Shaping a minibinder against HypA

The binder covered a patch of hydrogenase maturation factor HypA where the N-terminal helix lies beside a strand from near the C-terminus. This surface offers hydrophobic side chains bordered by charged ones, mostly acidic. All structures and binding outcomes described here were computed, and none was measured.

HypA sequence: MHEISLMAEVIQLVSEDAKLKGINKIEKIELTVGDLSNVLHDALELAFIYFKEEGLVSENATLHINREKASALCMTCKNIFEPDYRIAFCPECKTPSSRMISGESFMVNSYEGSE

Starting binder, 93 residues: NKERDEKKREDIELNLRLAVRRARIARRTAKEEGLDSPETDRAIKESVEKSVRKIVGQVKDEVKEDKEDRKRRYKEFLKEFGIEHVDDEVLEQ

Predicted starting complex, target first:
């Protein structure tokens, strides 16, 4: 499951960055995860619990996932709409000429910790 | 505000590294599933370029940074993934 690998990388990068700042125990990670990121929120949360049990973050650490809503721009009529992965047509023009504006992010928004 | 700008720059570098690592995971997964192909690799590279453009775009309005240093730094991150030819327009957005 690639969410386990992603969470491992998140925790590793956050922990390395935190250590440079004198933070040795991660208490909270806040992520921004887009609708189009191909990342399942529940699987990501299960991965976090797994690594918490393994001791890679504080035993009381929390994961917060902020949803980034998907949006697309029709290159024909410039309408902005919420795309469907299975059907990516502009609802006004019925054309497939669209560009994604948002919803593809997978980012660490913030983290907190203690010495 | 120097402190705020430096913190934002550090957050951006963290997320650029995450974008590269996410792309490496995608390549490994594709290989393990027998889906690695020039088409799949091109798609992964395009996804990384999109991520970099979005992250860089957030910087140029929020952090005062030399434009050429920003381009150089981001090209170096993309090189780690094997993307050596990035349009300057992508990095300037």
């Amino acid at each position: 499951m690639h969410e386990i690998s992603l969470m491992a990388e998140v925790i590793q990068l956050v922990s390395e960055d935190a250590k440079l700042k004198g933070i040795n125990k991660i208490e909270k990670i806040e992520l921004t995860v887009g609708d189009l990121s191909n990342v399942l929120h529940d699987a990501l949360e299960l991965a976090f619990i797994y690594f918490k049990e393994e001791g890679l973050v504080s035993e009381n650490a929390t994961l917060h996932i902020n949803r980034e809503k998907a949006s697309a721009l029709c290159m024909t009529c410039k309408n902005i709409f919420e795309p469907d992965y299975r059907i990516a047509f502009c609802p006004e023009c019925k054309t497939p000429s669209s560009r994604m504006i948002s919803g593809e992010s997978f980012m660490v928004n913030s983290y907190e910790g203690s010495e | 505000n120097k402190e705020r700008d430096e913190k934002k720059r550090e957050d951006i570098e963290l997320n650029l590294r995450l974008a590269v690592r996410r792309a490496r995971i995608a390549r490994r997964t594709a290989k393990e599933e027998g889906l690695d192909s020039p088409e799949t690799d091109r798609a992964i590279k395009e996804s990384v370029e999109k991520s970099v453009r979005k992250i860089v775009g957030q910087v140029k309005d929020e952090v005062k940074e030399d434009k050429e240093d920003r381009k150089r730094r981001y090209k170096e991150f993309l090189k780690e993934f094997g993307i050596e030819h990035v349009d300057d327009e992508v990095l300037e957005q």

The binder's first helix made most of the contacts, and its second added salt bridges. Each variant was made from, and compared with, the working design, meaning the best one so far.

1. The first variant changed L to F at position 14 and N to F at position 15, both in the first helix. L14 had rested against HypA's L13 and V108, while N15 had touched HypA's M107 and V108 and hydrogen-bonded to the V108 backbone. The variant was predicted to bind far more weakly than the starting design. No reliable complex emerged. Two rings may have crowded the interface, though their effects could not be separated.

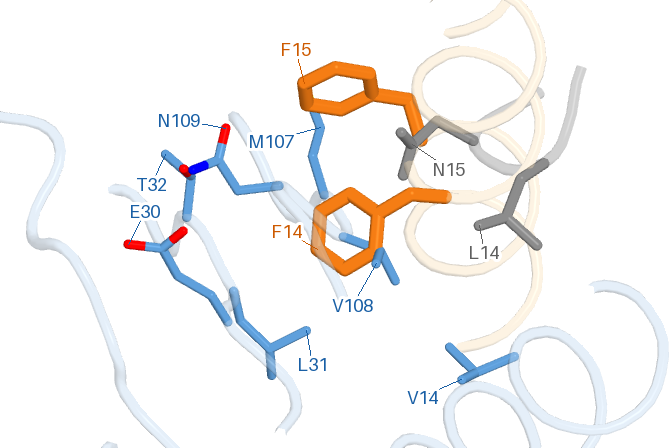
L to F at position 14 and N to F at position 15, overlaid on the earlier pose near HypA's M107 and V108, with old side chains gray, new ones orange and target residues blue. Here and below, any dashes link polar atoms that lie close in one sampled model; some don't hold up in repeat predictions, and the text doesn't count them.

2. N became Y at position 15, replacing the amide that bonded to the backbone of HypA's V108. The expected effect on affinity was severely detrimental. The binder could not be placed with confidence. Like phenylalanine, tyrosine was probably too bulky to sit against the strand and could not reproduce asparagine's hydrogen bond.

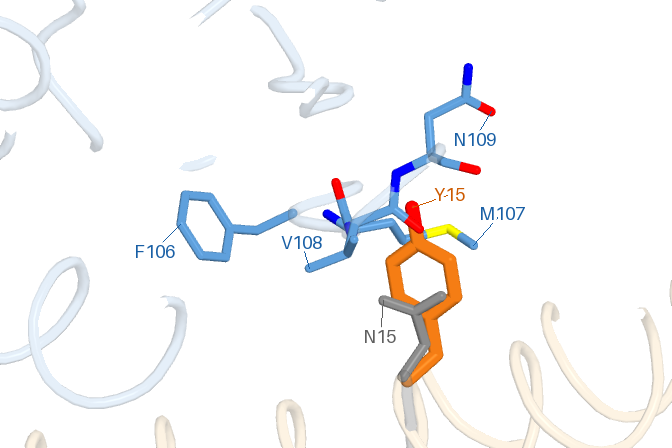
N to Y at position 15, overlaid on the earlier pose beside HypA's F106 through N109.

3. I became L at position 25, where the first helix met HypA's S5 and L6. In the modelled complex this was an affinity-enhancing mutation, and the variant became the working design. Leucine kept both partners, and its different branching may have let the helix settle better. Elsewhere, binder L14 reached target D17, binder R21 leaned on target Q12, and binder R28 formed a salt bridge with target E9. In exchange, the binder's N15 and L18 lost some packing, and its R22 lost a hydrogen bond to the backbone of target S37.

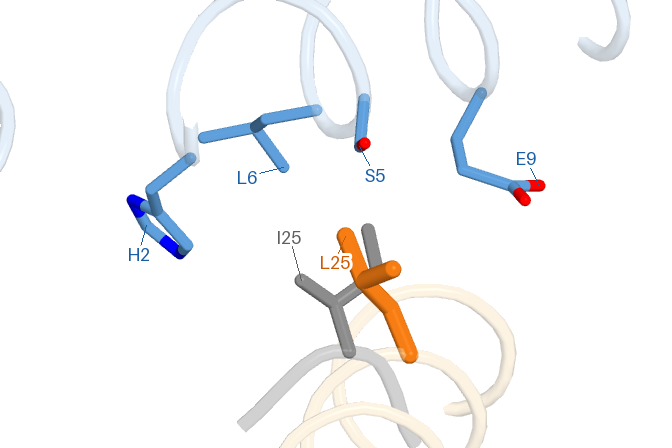
I to L at position 25, with HypA's H2, S5, L6 and E9.

4. L became D at position 18, which had nestled among HypA's L13, F106 and M107. In short, binding was likely to be much worse. There was no dependable pose, but burying a carboxylate among these nonpolar side chains would presumably strip away its water without offering a partner.

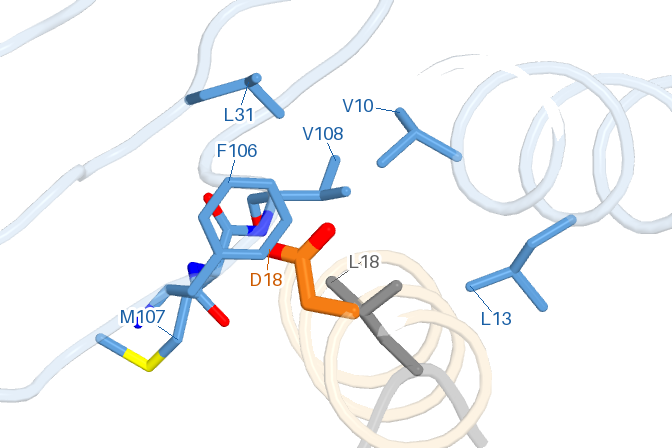
L to D at position 18, overlaid on the earlier pose near HypA's L13, F106 and M107.

5. L became V at position 14, which had touched HypA's L13, D17 and V108. This variant would presumably bind far more weakly than the working design. Its placement was uncertain. Valine is hydrophobic too, but it is shorter and less comfortable in a helix, so reach and shape probably mattered.

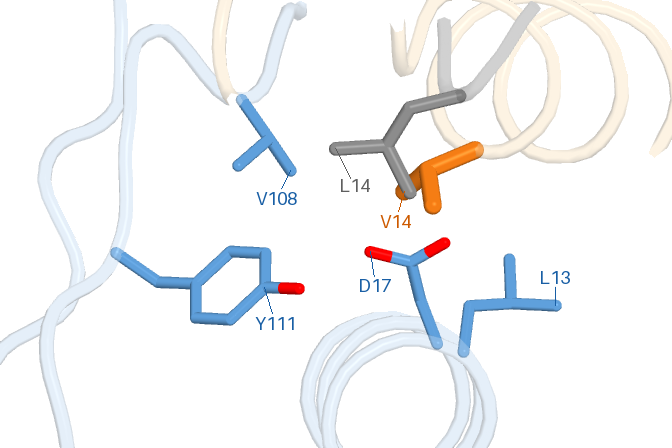
L to V at position 14, with HypA's L13, D17, V108 and Y111.

6. R became Q at position 22, and L became K at position 25. The arginine had lain against HypA's L6 and F106, and the leucine against S5 and L6. The predicted effect on affinity was strongly detrimental. No trustworthy pose resulted. The pair may have covered the nonpolar surface around target L6 poorly, but neither mutation could be blamed alone.

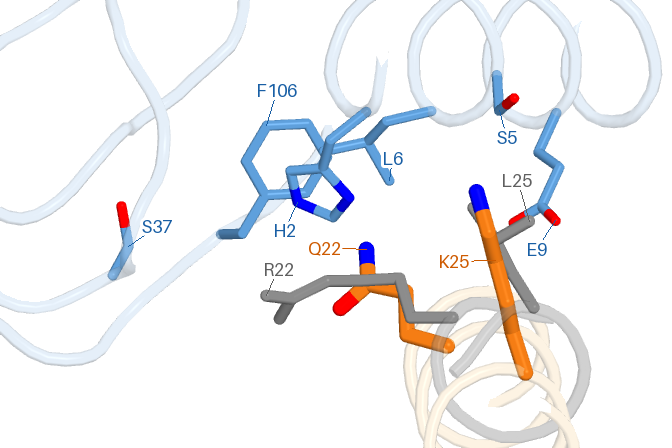
R to Q at position 22 and L to K at position 25, near HypA's S5, L6 and F106.

7. R became I at position 22, and L became F at position 25, again altering the residues over HypA's S5, L6 and F106. Together they were computed to reduce affinity greatly. I22 kept arginine's partners, but F25 touched only target S5, and binder R28 lost its salt bridge to target E9. Added hydrophobicity apparently could not substitute for fit.

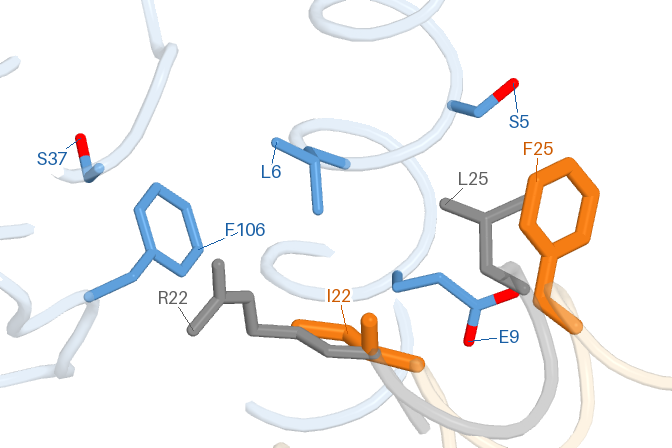
R to I at position 22 and L to F at position 25, near HypA's S5, L6, E9 and F106.

8. In the second helix, K became Q at position 50 and K became H at position 54. The lysines had formed salt bridges with HypA's E104 and E68, respectively, and K54 had also hydrogen-bonded to target S105. The likely result was little change in binding, and the working design stayed. Q50 only grazed E104, while H54 kept just the hydrogen bond. Both bridges seemed dispensable, perhaps because water competes well for such charges.

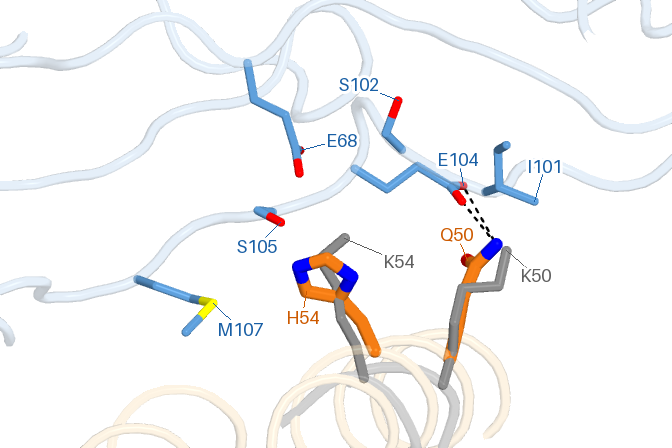
K to Q at position 50 and K to H at position 54, near HypA's E68, E104 and S105.

9. L became M at position 25, over HypA's S5 and L6. The variant was expected to bind far more weakly than the working design. Methionine touched target S5 and E9 but left L6, and the binder's L14, L18 and R21 each lost a packing partner. A longer, flexible chain may have seated the whole helix less well.

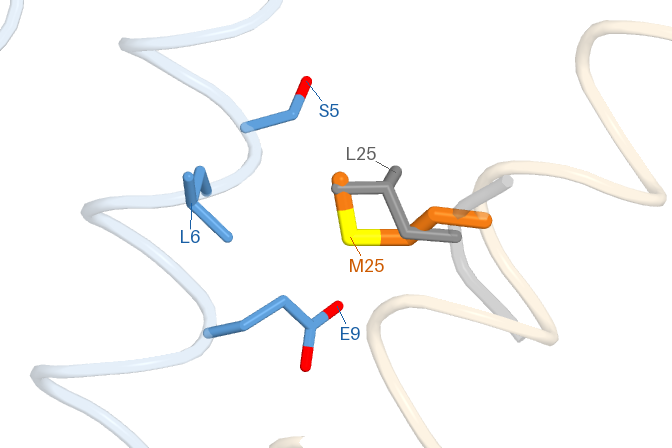
L to M at position 25, with HypA's S5, L6 and E9.

10. E became P at position 10, a first-helix residue that had formed a salt bridge with HypA's K21. No appreciable effect on affinity was expected, and the mutation was not kept. The binder shifted: its P10 met target V108, its E6 made a backbone hydrogen bond with target G113, and its D5 approached the like-charged target E27. Binder L18 and R21 lost some contacts. Proline usually disturbs helices, but here gains and losses may have balanced.

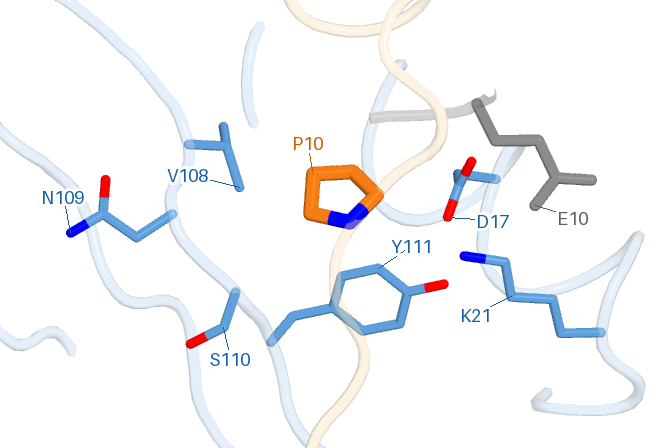
E to P at position 10, with the old binder overlaid on the new pose near HypA's K21 and V108.

11. F became I at position 77 in the third helix, and D became V at position 87 in the fourth. Neither original residue had consistently touched HypA. The pair was modelled as affinity-enhancing, and both entered the working design. The new residues also lacked lasting target contacts, while binder R21 lost packing against target E9 and Q12. The contacts did not explain the gain.

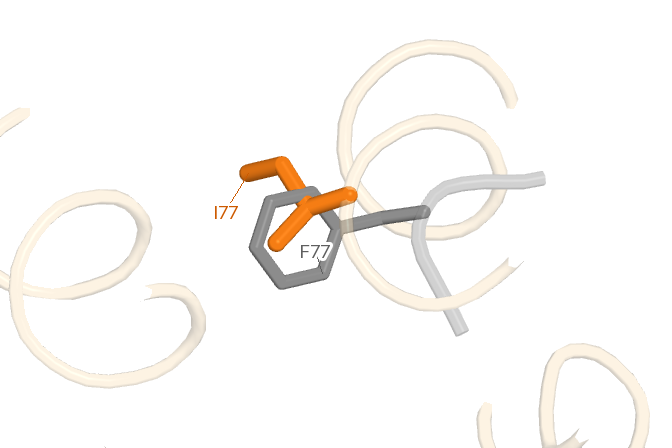
F to I at position 77, with no HypA residue near enough to draw.

12. R became V at position 70, a third-helix site with no stable target contact. The upshot was likely better binding, and this mutation was carried forward too. Valine likewise stayed off HypA. Binder R21 regained its packing on target Q12, while binder L25 and T29 lost touch with target L6 and H2, respectively. An indirect effect through the binder's fold was possible, but unproven.

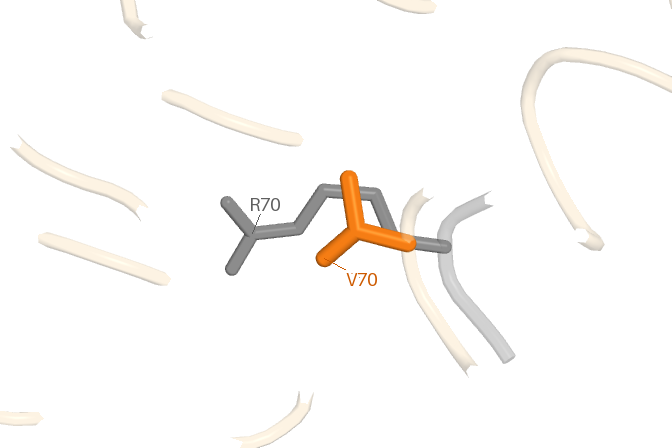
R to V at position 70, with no HypA residue within drawing range.

13. R became E at position 21, and R became K at position 22. R21 had formed salt bridges with HypA's E9 and E16, hydrogen-bonded to Q12 and rested on Q12 and L13; R22 had covered target L6 and F106. Binding would presumably be far weaker than in the working design. K22 retained both partners, but E21 sat against target E9, which also lost its bridge to binder R28. Charge repulsion was a plausible cause, although the mutations were not tested separately.

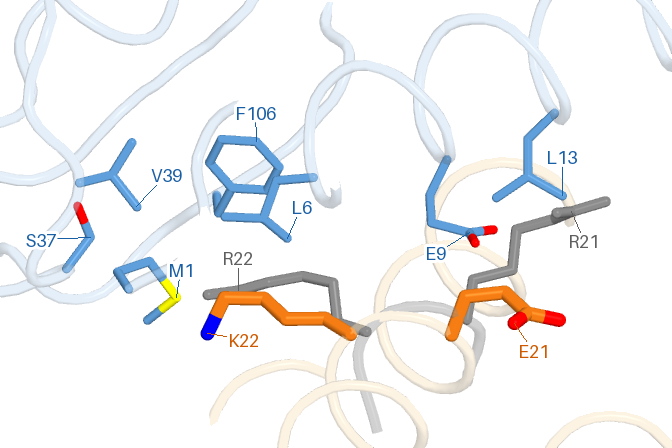
R to E at position 21 and R to K at position 22, near HypA's L6, E9, L13 and F106.

14. R became M at both positions 17 and 21. Both arginines had touched HypA's L13, and R21 had also engaged its E9, Q12 and E16. The computed effect on affinity was heavily detrimental. No convincing pose was obtained. Methionine offers a long nonpolar chain without charge, so the pair probably left the acidic helix short of partners.

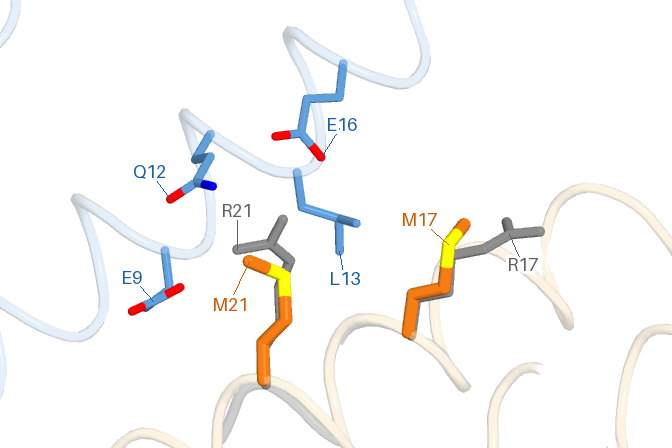
R to M at positions 17 and 21, with HypA's E9, Q12, L13 and E16.

15. L became K at position 25, and Q became M at position 58 in the second helix. The leucine had contacted HypA's S5, and the glutamine had just brushed M107. The combination was predicted to reduce affinity sharply. M58 settled against target M107, but binder L18 lost that contact, K25 scarcely reached target S5 and E9, and binder R28 lost its salt bridge. Lysine was the likelier culprit, given how sensitive position 25 had been.

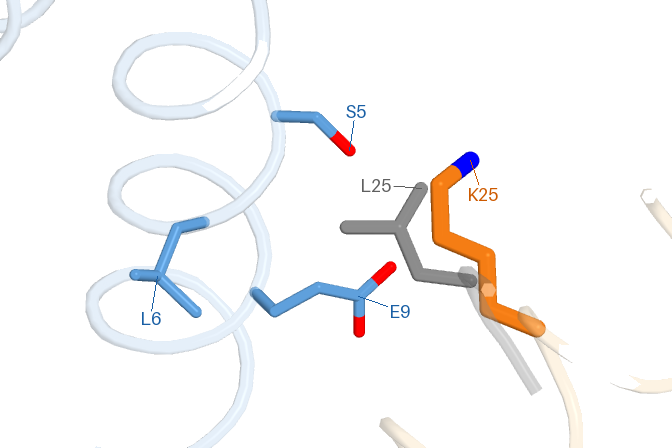
L to K at position 25, with HypA's S5, L6 and E9.

16. R became D at position 22, which had lain across HypA's L6 and F106. Put briefly, much worse binding was likely. The complex could not be modelled reliably. Aspartate lacks arginine's long aliphatic stem and would bring negative charge near target E9, either of which could have hurt.

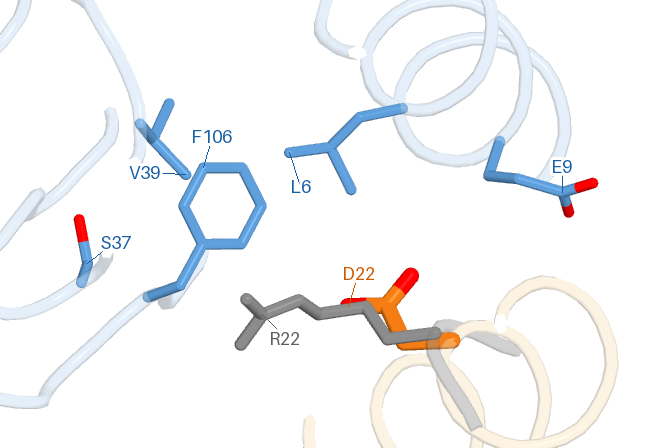
R to D at position 22, overlaid on the earlier pose near HypA's L6, E9 and F106.

17. D became R at position 5, early in the first helix and without a regular target partner. Binding was predicted to be on par with the working design, which was retained. Arginine found no lasting partner either, suggesting that charge mattered little there.

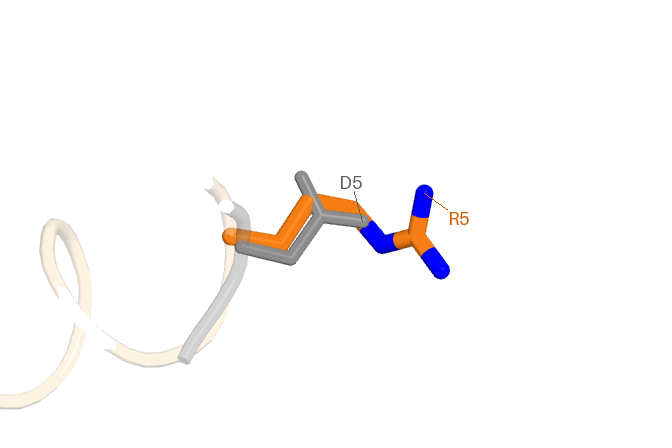
D to R at position 5, with no HypA residue close enough to show.

The best design overall was variant 12, predicted to bind far better than the start. It carried I to L at position 25, R to V at position 70, F to I at position 77 and D to V at position 87.

Final binder: NKERDEKKREDIELNLRLAVRRARLARRTAKEEGLDSPETDRAIKESVEKSVRKIVGQVKDEVKEDKEDVKRRYKEILKEFGIEHVVDEVLEQ

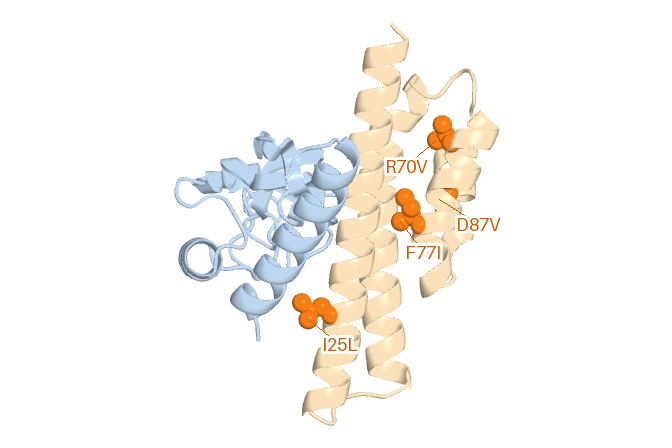
The final complex, with HypA pale blue, the binder pale orange and side chains that differ from the start as orange spheres.

Against this face of HypA, the predictions favored a helix with leucines at binder positions 14 and 18, covering target L13 and the strand from F106 to V108. They favored a compact asparagine at 15 for the backbone hydrogen bond, and leucine over isoleucine or methionine at 25. Arginine suited binder position 21, facing target E9 and E16, and position 22, lying across target L6 and F106, although most of that evidence came from paired mutations. Binder R17 and R28 added packing and a salt bridge, respectively.

The predictions disfavored aromatic bulk at binder position 15, a shorter chain at 14, acids at 18 or 22, and combinations that removed the positive charge at 21 or placed lysine or phenylalanine at 25. The salt bridges from binder positions 10, 50 and 54 appeared replaceable, while aliphatic residues away from the interface, at 70 and jointly at 77 and 87, improved predicted binding for reasons the contacts did not reveal.